# Side-chain changes in a minibinder against an actinomycete FMN-binding protein

The target is a pyridoxamine 5'-phosphate oxidase-related FMN-binding protein from Actinomycetes.

Target sequence: MSELKPLRAKNLALPKYGLDQLVWDEVEAAVAAAVAGPGRSWFLSTLNPDGSPHTTAFGHTWLDGAIHFTTGPETRKTRNLLADPRCTVAAPIEDFDVTFDGEARRATDPAVVAAVAEMYAAVGWPCQAEGDVITAPFSAPSAGPGPWQVYRIELLTVVALKSTGDGGVTKWWFR

Starting binder, the initial baseline: GKTKEELFEEMIDKMEKSTAFLGPMMMISYKNLVRSDDGEEGEKIMKWMKQSLEEFQEYMKDLTEEYMEKMKEAEQ

Backbone model:
């Protein structure tokens, strides 16, 4: 089991509200739980060649403290990430609004590809790993035609806003 | 081996799980279609949605044929 640990944290809540810094391990656990169950769509923003953002809803999974997703070579997000790996993910989950800033790069380690395929198979996509790609008898339409590549987001920062209870806003750095 | 009844339930389970996967994925694509501000991108999204449904339909057909043959063999 991989544990992702921040290098630095900053409480972003205004001092006058007296709100405590959020605890990374609790936010990470909430993120992992949200991915495992039914939930709201998450959104991926990538950079177009002219520097403008392109934002799409996307299918994703959480593995070893990192966001992974599948995509075919013909999608706009794949083309954008090949030119510039910088991206942002907006993830509304039950108790938090979470944003991830990072860099998305293709994962080619067969063990990682297999683990991602297993996670998708568990939720009903009858896909399988074939070396460094995933194949399936039918496509997920947002990923375009296959075979599919696995991308992993290497986190730079995460911001979480607690939307329940007493609240709180905290930023973490991982680089 | 497996009984005819066990094979039928296995087929239904696979059908239910793959349907439960595709539904939300189609909703992701509809959300992206509504947000597209480029006619070419919207056309790709619609094309890929249609392609996914055709592939899914073929998958369900293939699954049915596979299990009908297995169930026929289990009766013998």
């Amino acid at each position: 089991m991989s544990e992702l640990k921040p290098l630095r944290a900053k409480n972003l809540a205004l001092p006058k509200y007296g709100l405590d810094q959020l605890v990374w391990d609790e936010v990470e656990a909430a993120v992992a739980a949200a991915v495992a169950g039914p939930g709201r769509s998450w959104f991926l923003s990538t950079l177009n060649p002219d520097g403008s953002p392109h934002t799409t809803a996307f299918g994703h999974t959480w593995l070893d403290g990192a966001i992974h997703f599948t995509t075919g070579p013909e999608t706009r997000k794949t083309r954008n990430l090949l030119a510039d790996p910088r991206c942002t993910v907006a993830a509304p989950i039950e108790d938090f609004d979470v944003t991830f800033d990072g860099e998305a790069r293709r994962a080619t380690d067969p063990a990682v590809v297999a683990a991602v395929a297993e996670m998708y198979a568990a939720v009903g996509w009858p896909c399988q790993a074939e070396g460094d790609v995933i194949t399936a008898p039918f496509s997920a339409p947002s990923a375009g035609p296959g075979p599919w590549q696995v991308y992993r987001i290497e986190l730079l920062t995460v911001v979480a806003l607690k939307s329940t209870g007493d609240g709180g806003v905290t930023k973490w750095w991982f680089r | 081996g497996k009984t005819k009844e066990e094979l039928f339930e296995e087929m239904i389970d696979k059908m239910e799980k793959s349907t439960a996967f595709l539904g939300p994925m189609m909703m992701i694509s509809y959300k992206n279609l509504v947000r597209s501000d480029d006619g070419e991108e919207g056309e790709k999204i619609m094309k890929w949605m249609k392609q996914s449904l055709e592939e899914f339909q073929e998958y369900m057909k293939d699954l049915t044929e596979e299990y009908m043959e297995k169930m026929k063999e289990a009766e013998q």

Every structure and effect on binding described here is computed, not measured.

## N to V at position 32 and S to F at position 52

The binder's N32 rests against target T56 and A57 and hydrogen-bonds to the A57 backbone. Its S52 bonds to the target's S139 backbone and touches P141. Does a variant with V32 and F52 bind less well than the baseline?

Yes, less well in the prediction, so neither change is kept. Both hydrogen bonds disappear: V32 only grazes the target, while F52 meets target F138 and P141. Either change could be responsible.

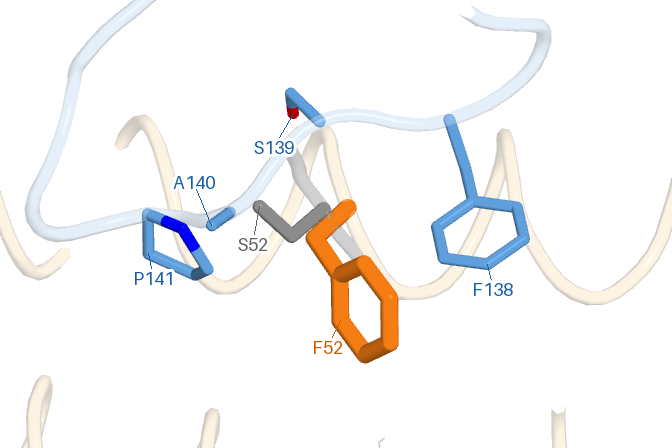
S to F at position 52, with the old side chain gray, the new one orange, and target F138, S139, A140 and P141 blue. Throughout, dashed lines are the polar contacts of just the one model drawn; some don't hold up in repeat predictions, and the text doesn't count them.

## S to D at position 29

In the binder's first helix, S29 touches target P141 and hydrogen-bonds to the S142 backbone. Is the effect of aspartate on affinity positive, negative or null?

Negative, as modelled, and S29 stays. D29 keeps those contacts, but binder E41 loses its bond to target H54. Burying a charge here may be costly.

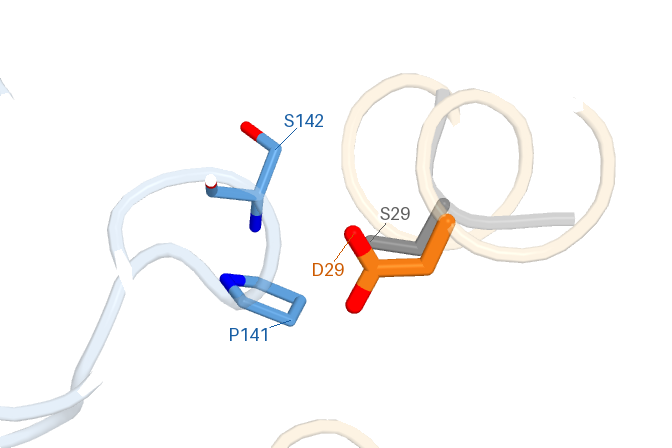
S to D at position 29, beside target P141 and S142.

## P to Q at position 24

The binder's P24 lies in the first helix and makes no lasting target contact. How does glutamine here affect recognition?

Predicted recognition improves, and this variant becomes the baseline. Q24 has no stable partner on the target either, though binder S18 gains a hydrogen bond to the target's G124 backbone. Proline cannot donate a backbone hydrogen bond, so replacing it probably steadies the helix.

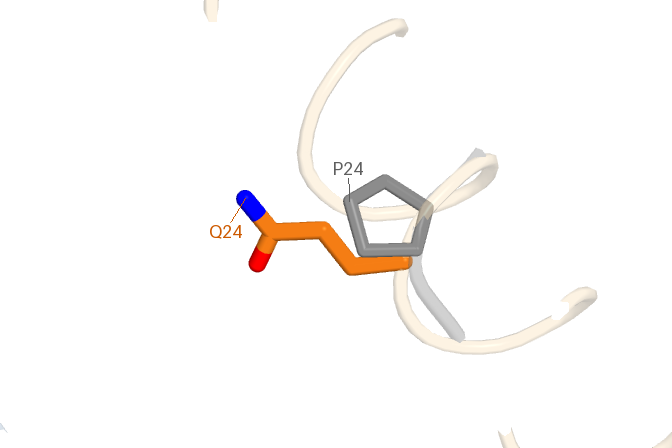
P to Q at position 24, with no target residue near enough to draw.

## F to S at position 21

The ring of binder F21 sits against target G124, W125, F138 and A140. Compared with the baseline, does the serine version have improved binding?

No, predicted binding is on a par, and F21 remains. S21 reaches only G124, but binder M25 now touches W125 and F138, perhaps compensating for the missing ring.

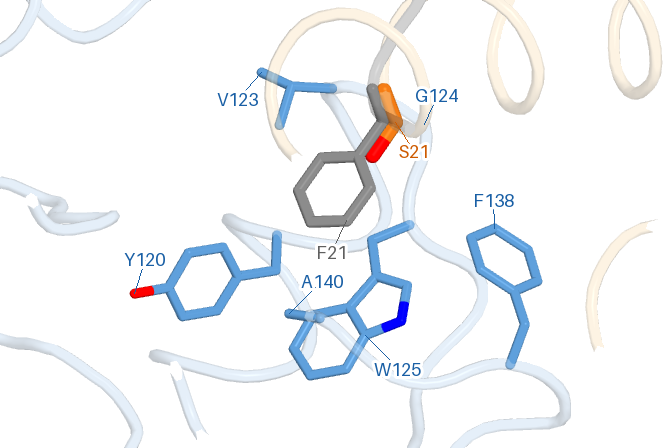
F to S at position 21, near target G124, W125, F138 and A140.

## S to Q at position 52

In the second helix, binder S52 now bonds to both the backbone and side chain of target S139 and touches P141. Should we worry that glutamine might wreck binding?

Yes, binding is predicted to be far worse, so S52 stays. Q52 retains the backbone bond and contacts S139 and P141, but loses the side-chain bond, and binder W48 parts from target E74. The longer residue may crowd a tight spot.

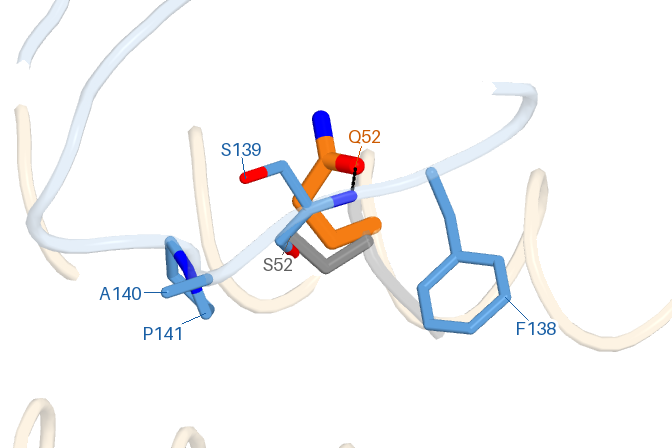
S to Q at position 52, alongside target F138 through P141.

## Q to N at position 24 and I to N at position 28

Binder Q24 has no persistent target contact, while I28 leans on target A57 and F58. Does asparagine at both positions strengthen, weaken or preserve binding?

It strengthens binding, by this prediction, and both changes enter the baseline. N24 hydrogen-bonds to the target's A36 backbone. N28 still touches A57 and bonds to target S41 and the F58 backbone. The short amides plausibly suit these polar groups, though neither can be credited alone.

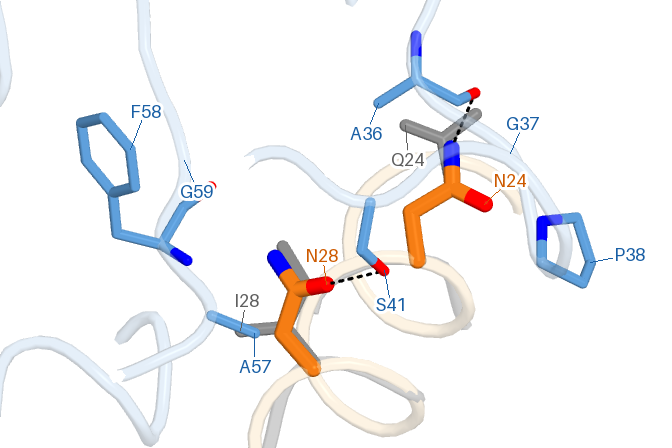
Q to N at position 24 and I to N at position 28, near target A36, S41, A57 and F58.

## E to P at position 41

Early in the second helix, binder E41 hydrogen-bonds to target H54. Does the proline variant bind less well than the baseline?

Yes, it is expected to, and E41 is retained. P41 holds no contact with the target, and the nearby salt bridge from binder D38 to target R76 also goes. Proline cannot replace the carboxylate and may shift the adjoining loop.

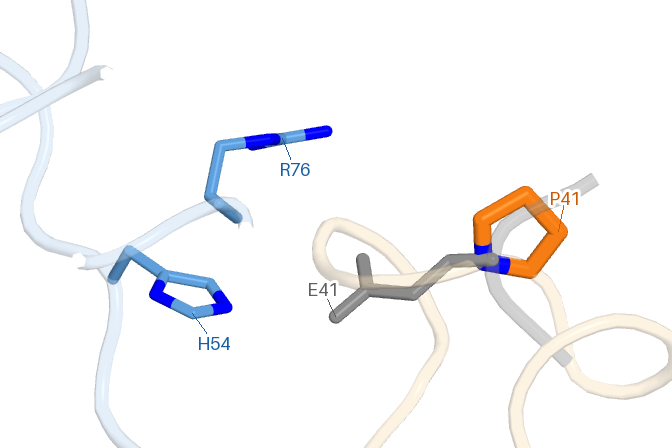
E to P at position 41, with target H54 and R76.

## Y to T at position 59

Farther along that helix, binder Y59 covers target P126, P137 and F138. Is threonine's effect on affinity positive, negative or null?

The computed effect is negative, so the baseline stands. T59 touches P137 and F138 but misses P126, suggesting that this nonpolar patch needs a broader side chain.

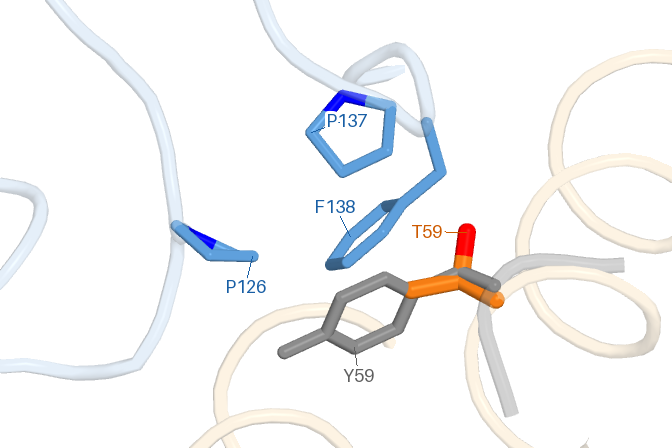
Y to T at position 59, facing target P126, P137 and F138.

## K to E at position 44

Binder K44, in the second helix, lies near target R79, another positive charge. What does a change to glutamate do for recognition?

Modelled recognition looks essentially the same, and K44 stays. E44 removes the like-charge pairing but forms no lasting salt bridge. The original repulsion may be weak, perhaps because water screens it.

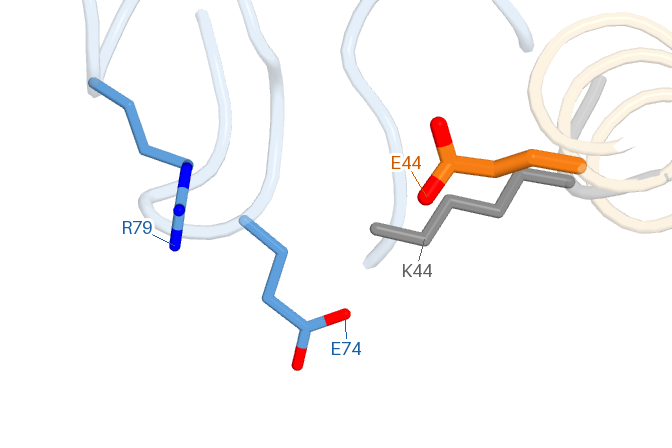
K to E at position 44, near target E74 and R79.

## M to E at position 25

In the first helix, binder M25 contacts target G59 and A140. Does the glutamate version bind better than the baseline?

Yes, predicted binding improves, and E25 joins the baseline. It lies along target A140 and P141 and hydrogen-bonds to both the backbone and side chain of S142. These bonds probably outweigh the losses, which include the bond from binder N24 to target A36.

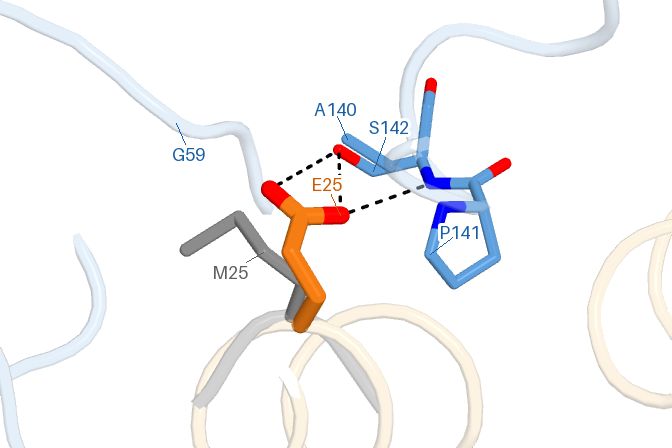
M to E at position 25, among target G59, A140, P141 and S142.

## S to A at position 52

Binder S52 still bonds to the target's S139 backbone and touches P141. Is there reason to fear for binding if alanine takes its place?

No, the prediction leaves binding about where it was, and the baseline keeps S52. A52 gives up the hydrogen bond but nestles against S139 and P141. Taken with the glutamine variant, this suggests that small size matters more than the hydroxyl.

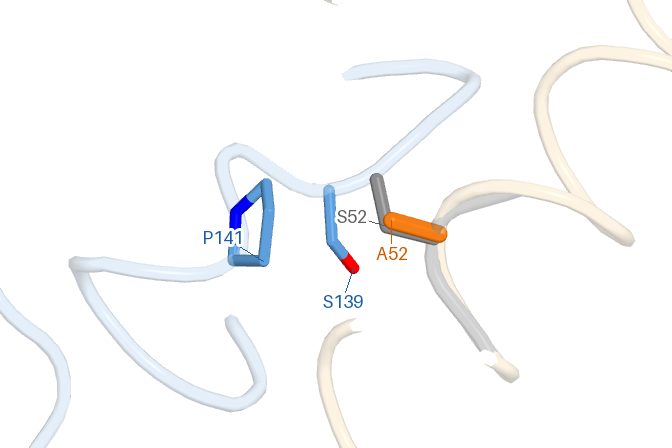
S to A at position 52, beside target S139 and P141.

## S to Y at position 18 and E to L at position 55

Binder S18 and E55 both touch target F138. S18 also bonds to the target's G124 backbone, and E55 to its S139 backbone and side chain. Do Y18 and L55 together strengthen, weaken or preserve binding?

They weaken it, by the computed estimate, and are dropped. Both still touch F138, and Y18 meets target G124 and P126, but those hydrogen bonds vanish. The added nonpolar contact seems not to repay that loss, although each change's share is unknown.

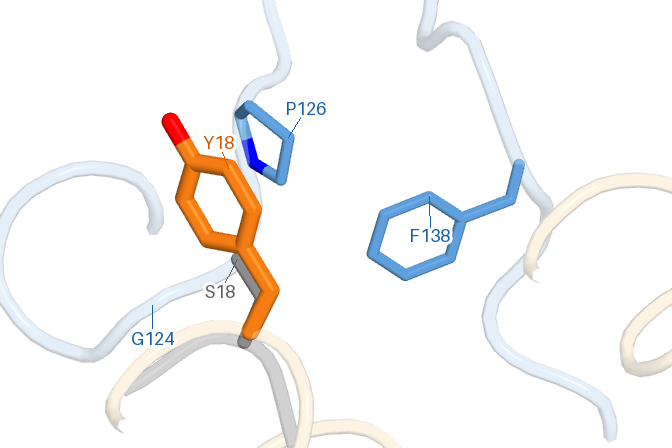
S to Y at position 18, with target G124, P126 and F138.

## K to H at position 17 and M to W at position 49

Binder K17 only brushes target A122, V123 and G124, and binder M49 scarcely reaches target P141. Does a variant with H17 and W49 bind less well than the baseline?

Yes, according to the prediction, so it is set aside. The new residues make the same faint contacts, which do not explain the decline. Binder S29 loses its bond to the target's S142 backbone, possibly an indirect cost of either change.

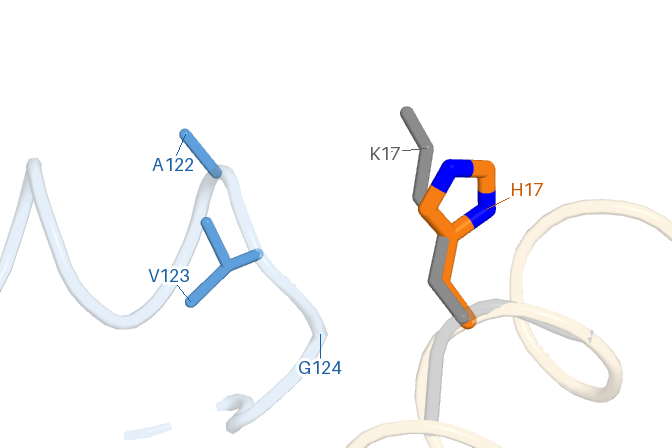
K to H at position 17, near target A122, V123 and G124.

## N to L at position 28

Binder N28 now hydrogen-bonds to target S41 and touches A57. Is leucine's effect on affinity positive, negative or null?

Roughly null, as modelled, and N28 remains. L28 loses the bond but lies against target A57 and F58, as isoleucine did. Nonpolar contact can apparently stand in for the polar one.

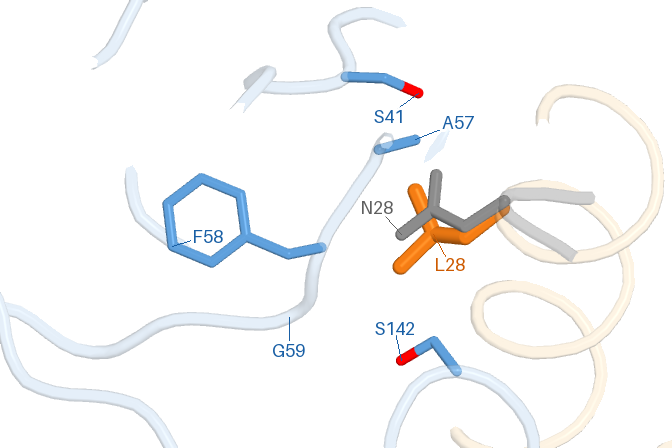
N to L at position 28, beside target S41, A57 and F58.

## Y to W at position 59

Binder Y59 spans target P126, P137 and F138. How does tryptophan here affect recognition?

Predicted recognition is essentially unchanged, so Y59 stays. W59 covers the same residues, including the P126 that threonine misses, so either large aromatic ring seems sufficient.

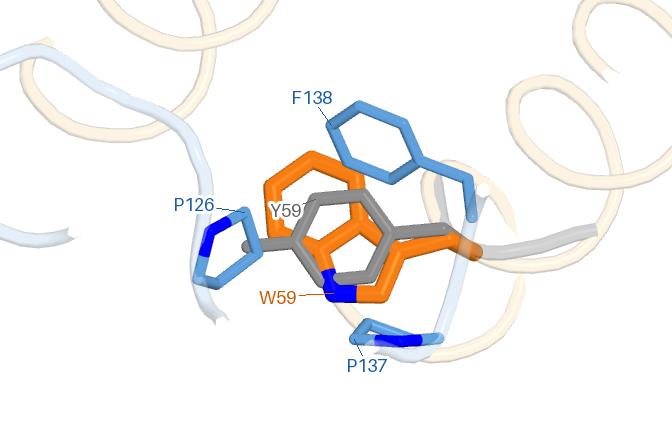
Y to W at position 59, facing target P126, P137 and F138.

## What the predictions favor

The best design overall carries P to N at position 24, M to E at position 25 and I to N at position 28. It is predicted to bind far better than the start, with a confidently modelled interface.

Final sequence: GKTKEELFEEMIDKMEKSTAFLGNEMMNSYKNLVRSDDGEEGEKIMKWMKQSLEEFQEYMKDLTEEYMEKMKEAEQ

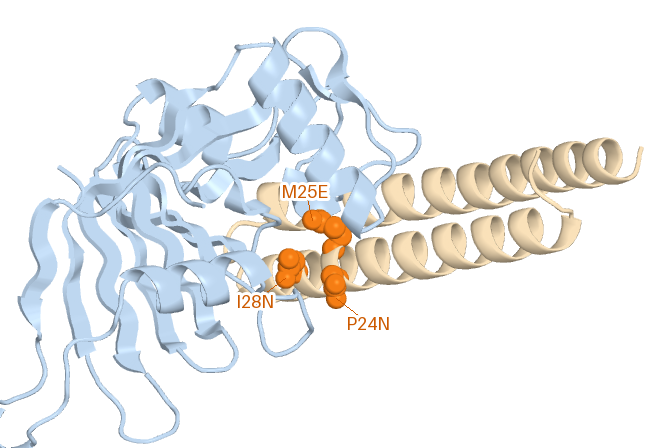
The final complex, with the target pale blue, the binder pale orange, and side chains that differ from the start as orange spheres.

The predictions favor a binder that grips the target loop from P137 to P145 with both helices. Binder E25 and S29 hydrogen-bond to target S142, while binder S52 and E55 bond to target S139. Binder position 52 suits a small residue, serine or alanine, and position 59 a large aromatic one. Binder W48 and F56 also lie against this loop, though neither is varied.

Elsewhere, the favored design keeps binder N32 on target A57, binder E41 on target H54 and binder D38 on target R76. There is more freedom at binder positions 21, 28 and 44, which tolerate serine, leucine and glutamate, respectively.

The predictions argue against proline at binder position 24 or 41, aspartate at 29, bulk at 52 and a short side chain at 59. Changes at 17, 18, 32, 49 and 55 warrant caution, but the evidence against them comes only from pairs.